# Fitting a nanobody to a GIY-YIG domain protein

How does a nanobody grip a surface where exposed strand backbone, charged side chains and small nonpolar patches lie side by side? Polar groups that lose their water need new partners, while nonpolar ones need a close fit. This site belongs to a GIY-YIG domain-containing protein from Fibrobacter.

Target sequence: MPHFVYMLRCAGNRIYTGYAVDVEARFEQHKSGKGAKFTKAFPPQCILRQFELNSHEEALRLEARIKKLPRPQKEMLAAGDEALAAELLAGLGETLEESRARKRREKRKNITSHDD

Starting nanobody: QVQLQESGGGLVQPGGSLRLSCAASGFTFSSYQMYWVRQAPEKGLEWVSTIDHLGGYIYYKDSVKGRFTVSRDNAKNTLYLQMNSLKPEDAAQYYCARLSVYGRGRLKYPYRGQGTQVTVSS

Co-folded model of the target and the binder:
């Protein structure tokens, strides 16, 4: 079962972040007024970007991280920025100790980044 | 189902211009943000430009700002990239894409066309 975090453009130049297993079906729910309180107030206009995660737990963590971003970073993420996406997805499945160790290392391309 | 078909590539001298087109079918084009990406030989995919569903929000890679213009015609289900002042470093296979999916340490554009080749040589 796929786990997606997705970003929508909504009315009033707003960005909504959510979770779904079927992003297109969820988008139609938002358009019909059956979605979230936010998208009832600010109707959705288009799907901006999606992120595929290995689990619901990782997806919820990513959703929270995206929601906390300052607006300029949300815009760059939604537009397709690769470096910011890699940063946000890093360590979603890590233990607390692994996350702390990674953050102490400089943020240059880590061991997996040569595949970008 | 989802189909994207790029066209308009070719050979041009430095400083020249090309206009790429991308015909879309099999989905509701006007509900999606669209992308132009490119790939030079022995390099990975490189993001070039993004345009929202109505053309209200447009983004460019820094190196193409002021030279490239993305646009769309939702009535014709077509995405465009006007490329002016072309440089040798712009030479690549150009793709239009519907969806940017990031996961498992990779950036994917699962809905992209076959691409169209842009060659810049003196």
């Amino acid at each position: 079962m796929p786990h997606f975090v997705y970003m929508l453009r909504c009315a009033g130049n707003r960005i909504y972040t959510g979770y779904a297993v079927d992003v297109e079906a969820r988008f139609e729910q938002h358009k019909s007024g059956k979605g979230a309180k936010f998208t009832k107030a600010f109707p959705p206009q288009c799907i901006l970007r999606q992120f595929e995660l290995n689990s619901h737990e990782e997806a919820l963590r990513l959703e929270a991280r995206i929601k906390k971003l300052p607006r300029p970073q949300k815009e760059m993420l939604a537009a397709g920025d690769e470096a910011l996406a890699a940063e946000l997805l890093a360590g979603l499945g890590e233990t607390l100790e692994e996350s702390r160790a990674r953050k102490r290392r400089e943020k240059r391309k880590n061991i997996t980044s040569h595949d970008d | 189902q989802v189909q994207l078909q790029e066209s308009g590539g070719g050979l041009v001298q430095p400083g020249g211009s090309l206009r790429l087109s991308c015909a879309a079918s099999g989905f509701t084009f006007s509900s999606y943000q669209m992308y132009w990406v490119r790939q030079a030989p022995e390099k990975g995919l490189e993001w070039v430009s993004t345009i929202d569903h109505l053309g209200g929000y447009i983004y460019y890679k820094d190196s193409v700002k002021g030279r490239f213009t993305v646009s769309r015609d939702n009535a014709k289900n077509t995405l465009y990239l006007q490329m002016n002042s072309l440089k040798p470093e712009d030479a690549a296979q150009y793709y239009c894409a519907r969806l940017s999916v990031y996961g498992r340490g990779r950036l994917k554009y699962p809905y992209r066309g076959q691409g169209t080749q842009v060659t810049v040589s003196s």

Every structure and outcome here is computed, and nothing is measured. Numbering is sequential along each chain and follows no antibody scheme. Each candidate is built from, and compared with, the working design, meaning the best so far. Mutations are always in the binder.

## Y32N + Y57W + Y59F

What happens when three tyrosines change together? Tyr32 rests on target Ile47, Tyr57 meets target Arg9 and Asn13, and Tyr59 meets target Glu75 and Ala79.

The modelled interface holds level, and the working design stays. Asn32 only grazes target Cys46. Trp57 and Phe59 still pack but lose the hydrogen bonds to target Asn13 and Glu75, suggesting these are dispensable.

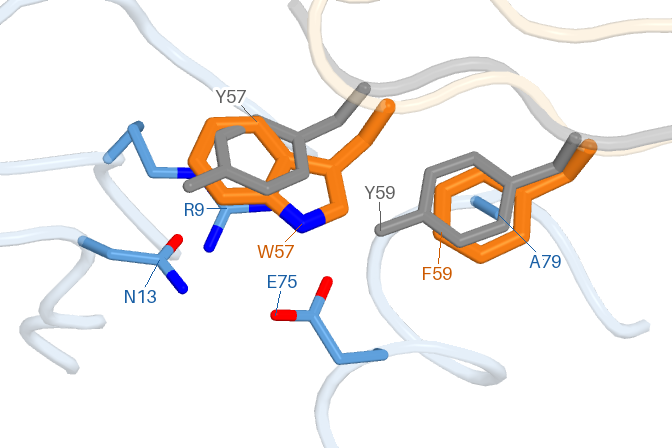
Y57W + Y59F beside target Arg9, Asn13, Glu75 and Ala79, with old side chains gray, new ones orange and target residues blue. Throughout, dashed lines are the polar contacts of just the one model drawn; some don't hold up in repeat predictions, and the text doesn't count them.

## Y59H + R106L

Can histidine replace Tyr59, which hydrogen-bonds to target Glu75, while leucine replaces Arg106, which has no steady partner?

Little changes, and neither mutation is kept. His59 lacks the bond but still covers target Ala79, which may be enough here.

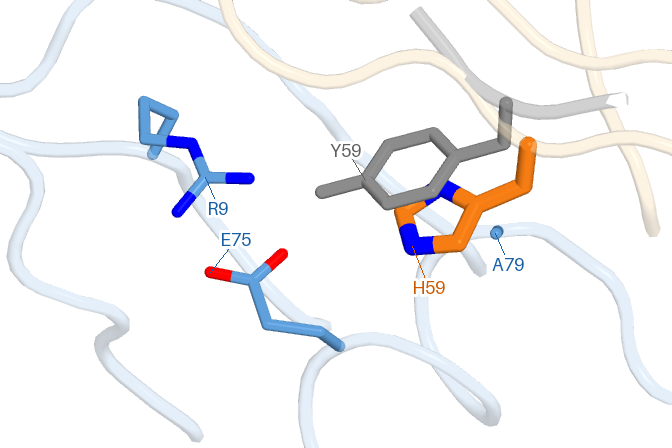
Y59H beside target Arg9, Glu75 and Ala79.

## H53T + S100Y

His53 lies against target Gln45 and Cys46, and Ser100 hydrogen-bonds to target Arg49 and the Gln50 backbone. What if they become threonine and tyrosine?

The modelled interface deteriorates sharply. No reliable pose emerges, so there are no new contacts to interpret. Tyrosine might crowd target Arg49, but either mutation could be responsible.

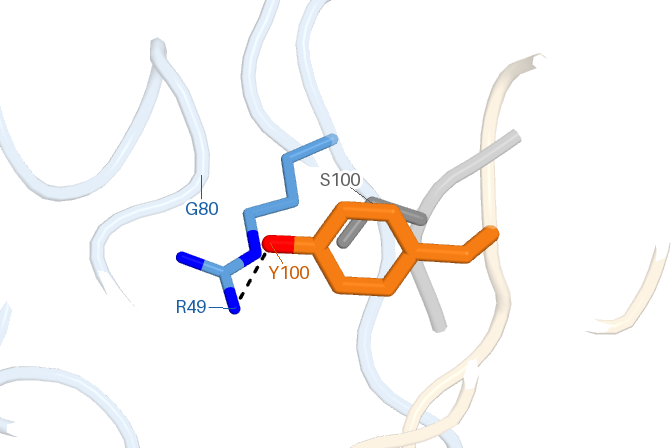
S100Y with target Arg49 and Gly80.

## H53V + Y102Q

Tyr102 pairs with the backbone of target Gln50 and Glu52 and nestles against Phe51, Ala85, Ala86 and Leu89. Can glutamine stand in, with valine replacing His53 beside target Gln45 and Cys46?

The deterioration is large, and the binder cannot be placed with confidence. Removing an aromatic ring from a nonpolar patch is a plausible cause, though H53V may contribute.

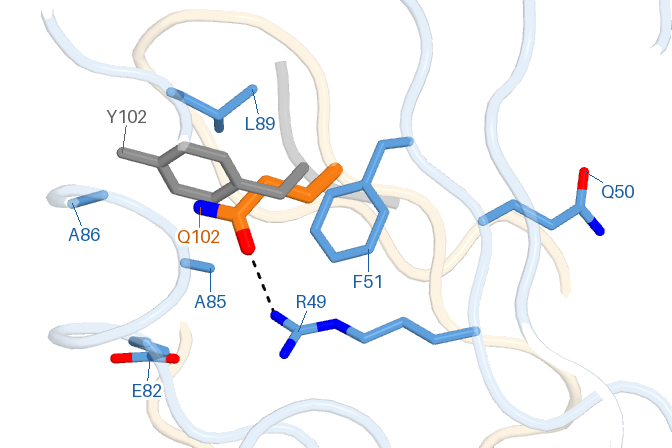
Y102Q with target Phe51, Ala85, Ala86 and Leu89.

## H53F + L99W + Y109F

What do new aromatic side chains do in place of His53, on target Gln45 and Cys46, and Leu99 and Tyr109, which brush target Gln50 and Gly80 respectively?

The modelled interface deteriorates. Phe53 adds target Arg9 to its contacts, Trp99 leans on target Glu24 and Gln50, and Phe109 makes no lasting contact. The added packing leaves the decline unexplained.

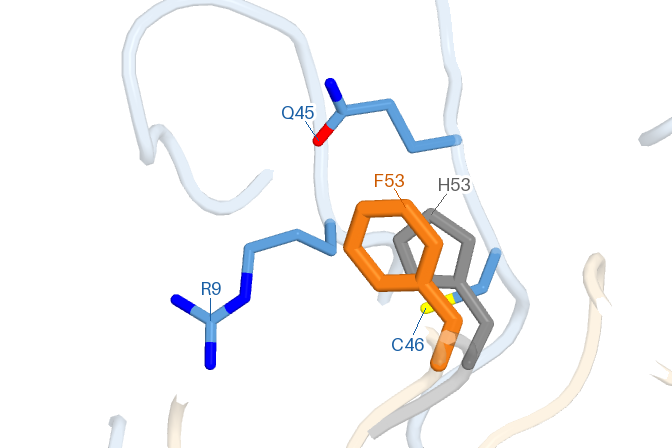
H53F beside target Arg9, Gln45 and Cys46.

## H53D + R104G

What follows if His53, against target Gln45 and Cys46, turns acidic, and Arg104, skimming target Glu52 and Asn54, loses its side chain?

The modelled interface is about the same, so the starting sequence remains the working design. Asp53 retains target Cys46, Gly104 grazes target Glu52, and binder Tyr102 gains packing against target Glu82. Neither old side chain appears essential.

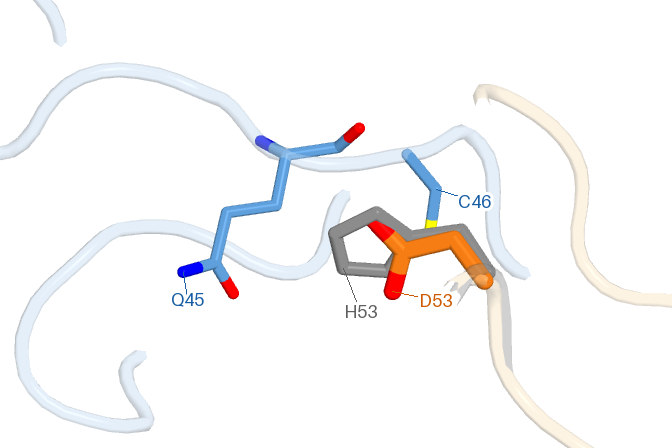
H53D beside target Gln45 and Cys46.

## S31D + S100N

Ser31 sits loosely near target Phe27, Lys31 and Gln45 through Ile47, while Ser100 bonds to target Arg49 and Gln50. How do aspartate and asparagine compare?

The modelled interface improves, and both mutations are carried forward. Asp31 packs against target Phe27 and forms a salt bridge with target Lys31. Asn100 preserves serine's contacts, while binder Tyr59 loses its bond to target Glu75. The new charge pair is a likely reason, though it is not tested alone.

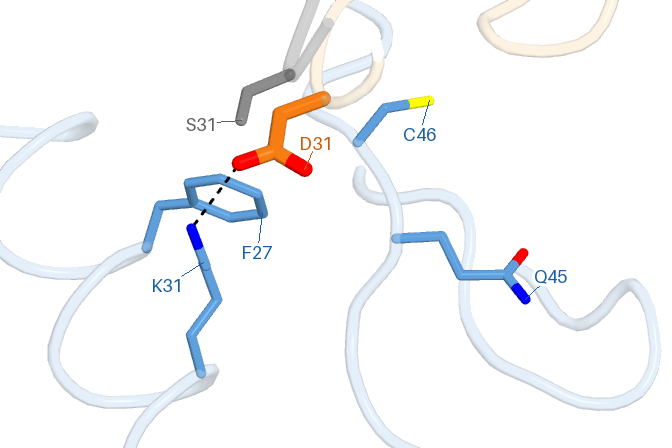
S31D beside target Phe27, Lys31, Gln45 and Cys46.

## R104G + L107S

Arg104 now hydrogen-bonds to target Asn54, and Leu107 lies on target Glu82. What if both shrink?

The modelled interface improves greatly, making this the working design. Gly104 has no steady contact, but Ser107 hydrogen-bonds to target Arg49 and Glu82, reaching the latter through its backbone too. A small hydroxyl side chain probably suits these charges better than leucine does, and glycine may help the loop settle.

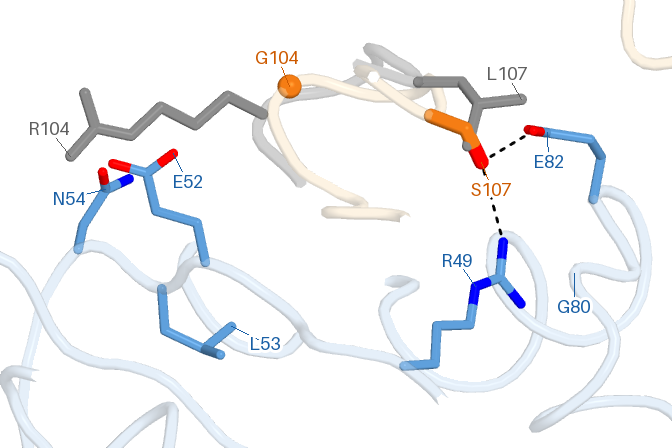
R104G + L107S beside target Arg49, Glu52, Asn54 and Glu82.

## D31A + Y35S

Can smaller residues replace Asp31, which engages target Phe27 and Lys31, and Tyr35, which bonds to the backbone of target Leu48?

This candidate's modelled interface deteriorates severely. Ala31 makes a backbone bond with target Ile47 but no salt bridge, and Ser35 scarcely reaches target Ala79. Binder Ser107 also loses part of its bonding. Both replacements seem unable to reach the old partners.

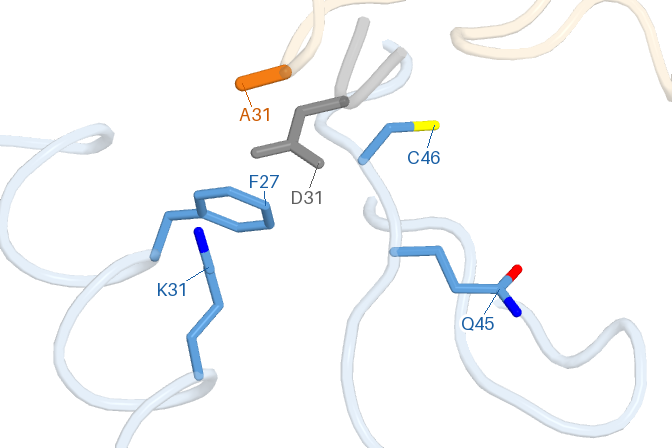
D31A beside target Phe27, Lys31, Gln45 and Cys46.

## S30T + N100L + V101I

Ser30 grazes target Gln45, Asn100 bonds to target Arg49 and Gln50, and Val101 rests on that same Gln50. What does extra hydrocarbon do?

The modelled interface is essentially unchanged, and the working design stands. Thr30 stays peripheral, Leu100 keeps the backbone bond and packs against target Arg49 and Gly80, and Ile101 reaches target Phe4. The packing may offset hydrogen bonds lost at binder positions 100 and 107.

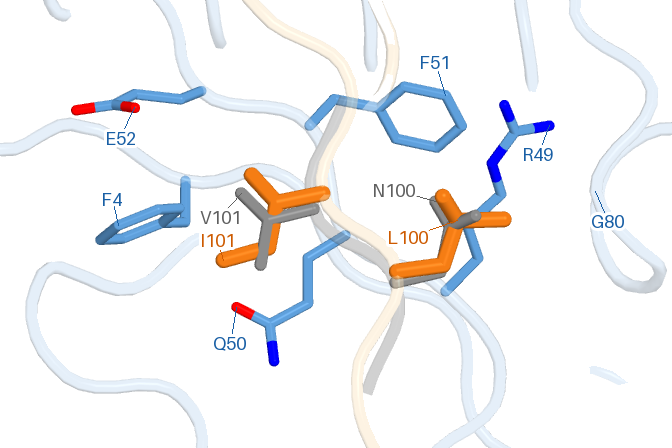
N100L + V101I beside target Phe4, Arg49, Gln50 and Gly80.

## V101N + Y111K

What if asparagine replaces Val101, on target Gln50, and lysine replaces Tyr111, just touching target Glu24?

The modelled interface deteriorates markedly, and the pose shifts. Asn101 takes over the bonds that binder Asn100 made to target Arg49 and Gln50, and also meets target Phe51 and Glu52. Lys111 finds no steady partner. The loop seems to slip along the target strand into a less favorable alignment.

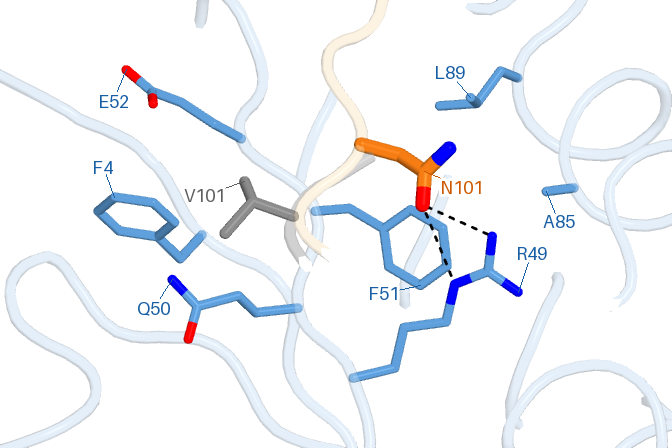
V101N beside target Arg49, Gln50, Phe51 and Glu52.

## R98H + V101I + G103T

Arg98 forms a salt bridge with target Glu24, Val101 sits on target Gln50, and Gly103 skims target Glu52. How do histidine, isoleucine and threonine fare?

The modelled interface improves, and all three join the working design. His98 gives up the bridge, Ile101 stays on target Gln50, and Thr103 packs against and hydrogen-bonds to target Glu52. Binder Gln33 gains a backbone bond with target Ile47. The new bonds may outweigh the lost bridge, although no mutation is isolated.

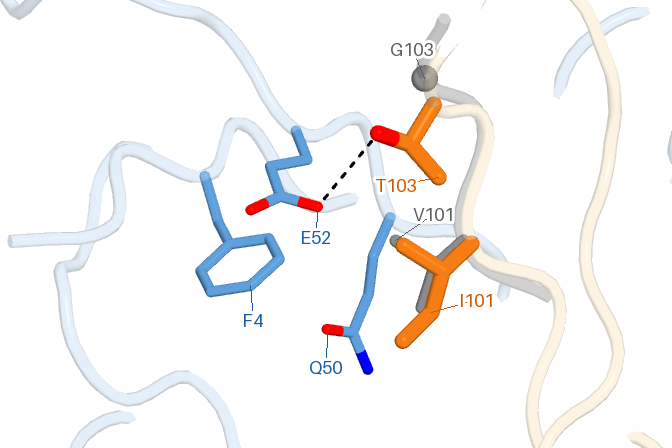
V101I + G103T beside target Phe4, Gln50 and Glu52.

## S30N + R106K + S107F

Can phenylalanine replace Ser107, bonded to target Arg49 and Glu82, alongside mutations of Ser30, near target Gln45 and Cys46, and Arg106, near target Glu82?

A steep deterioration follows. Asn30 and Lys106 make little or no contact. Phe107 presses against target Arg49, Glu82, Ala85 and Leu89, while binder Tyr102 loses target Ala85. The ring probably covers charged groups without supplying hydrogen bonds, and may compete with the tyrosine.

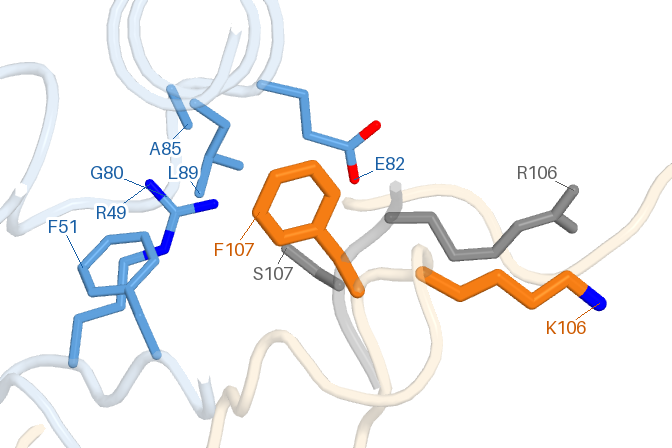
R106K + S107F beside target Arg49, Glu82, Ala85 and Leu89.

## N100P + T103A

Asn100 bonds to target Arg49 and the Gln50 backbone, and Thr103 to target Glu52. What do proline and alanine do in their place?

The modelled interface deteriorates greatly. Pro100 retains a bond from its backbone to target Gln50 but loses Arg49, and Ala103 hardly meets target Glu52. Proline has no amide hydrogen and restricts the backbone, so it may disturb strand pairing, compounding the loss of threonine's hydroxyl.

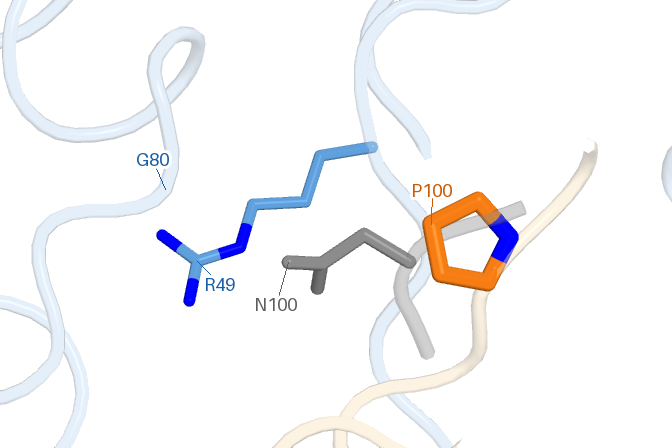
N100P beside target Arg49 and Gly80.

## Q33W + H53Q

Gln33 lies on target Leu48 and bonds to the backbones of target Ile47 and Ala78, while His53 contacts target Arg9, Gln45 and Cys46. What if they become tryptophan and glutamine?

The modelled interface deteriorates heavily. Trp33 spreads over target Cys46, Leu48, Ala78 and Ala79 without those hydrogen bonds, while Gln53 keeps target Gln45 and Cys46. Binder Asp31 loses its hold on target Phe27 and Ile47, suggesting that the large ring displaces CDR1, the first binding loop.

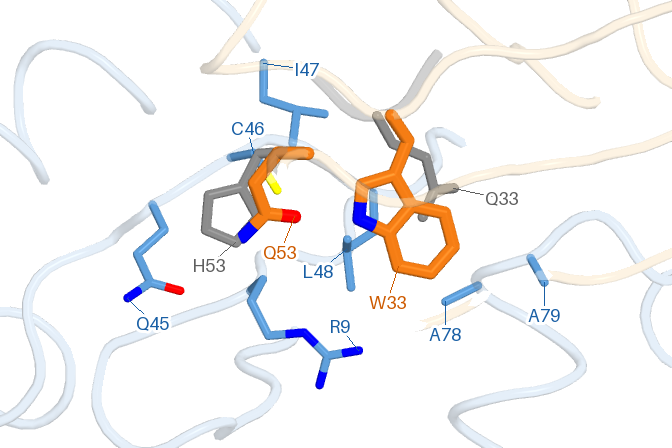
Q33W + H53Q beside target Gln45, Cys46, Leu48, Ala78 and Ala79.

## Y32V + Y35I

Can branched aliphatic residues replace Tyr32, on target Ile47, and Tyr35, bonded to the backbone of target Leu48?

The modelled interface deteriorates. Neither Val32 nor Ile35 keeps a steady contact, and binder Asp31 loses target Phe27 and Ile47. Both replacements are probably too short, and isoleucine has no hydroxyl to offer.

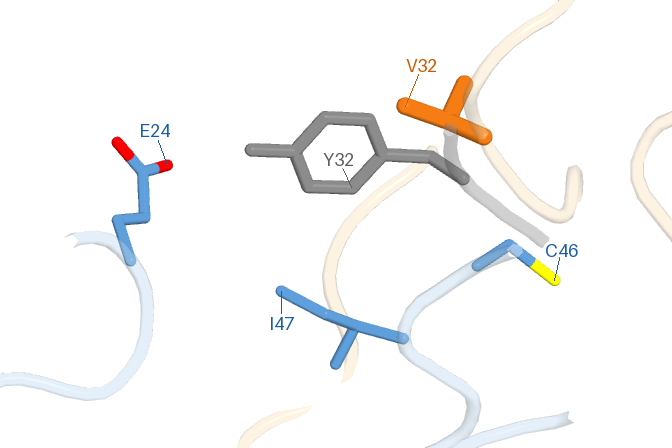
Y32V beside target Glu24, Cys46 and Ile47.

## Which design ranks highest?

The best carries S31D + R98H + S100N + V101I + G103T + R104G + L107S. Its modelled interface is confidently predicted and greatly improved over the start.

Final nanobody: QVQLQESGGGLVQPGGSLRLSCAASGFTFSDYQMYWVRQAPEKGLEWVSTIDHLGGYIYYKDSVKGRFTVSRDNAKNTLYLQMNSLKPEDAAQYYCAHLNIYTGGRSKYPYRGQGTQVTVSS

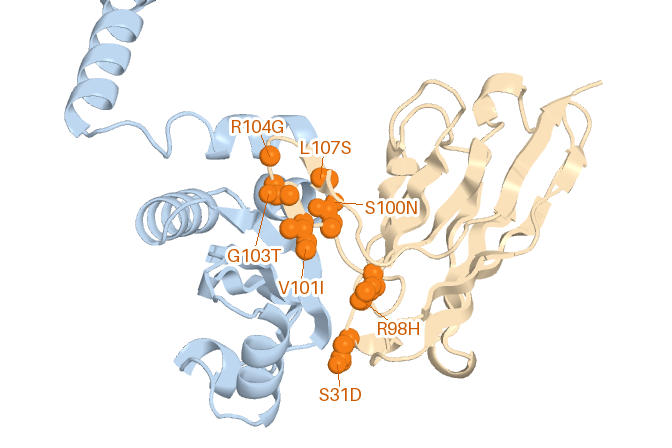
The whole final complex, with the target pale blue, the binder pale orange and side chains that differ from the start as orange spheres.

## What does this target want from a binder?

The predictions favor backbone pairing with the target strand: binder positions 31 and 33 with target Ile47, and 100 and 102 with target Gln50 and Glu52.

In the binder's CDR3, they favor asparagine at 100, though serine and leucine also fit, and valine or isoleucine at 101. Tyr102 covers the nonpolar patch around target Phe51, while the small hydroxyl residues Thr103 and Ser107 meet the target's Glu52, Arg49 and Glu82.

In CDR1, the favored pattern is an acid at 31 facing target Lys31, Tyr32 for packing, and Gln33 and Tyr35 reaching target backbone with polar tips. Binder positions 57 and 59 appear to accept other aromatic rings, and the salt bridge from 98 seems optional.

The predictions disfavor proline or tyrosine at 100, asparagine at 101, glutamine at 102, bulky rings at 33 or 107, and shorter residues at 35, although each is seen only alongside other mutations. At this site, added packing is not expected to make up reliably for a lost hydrogen bond.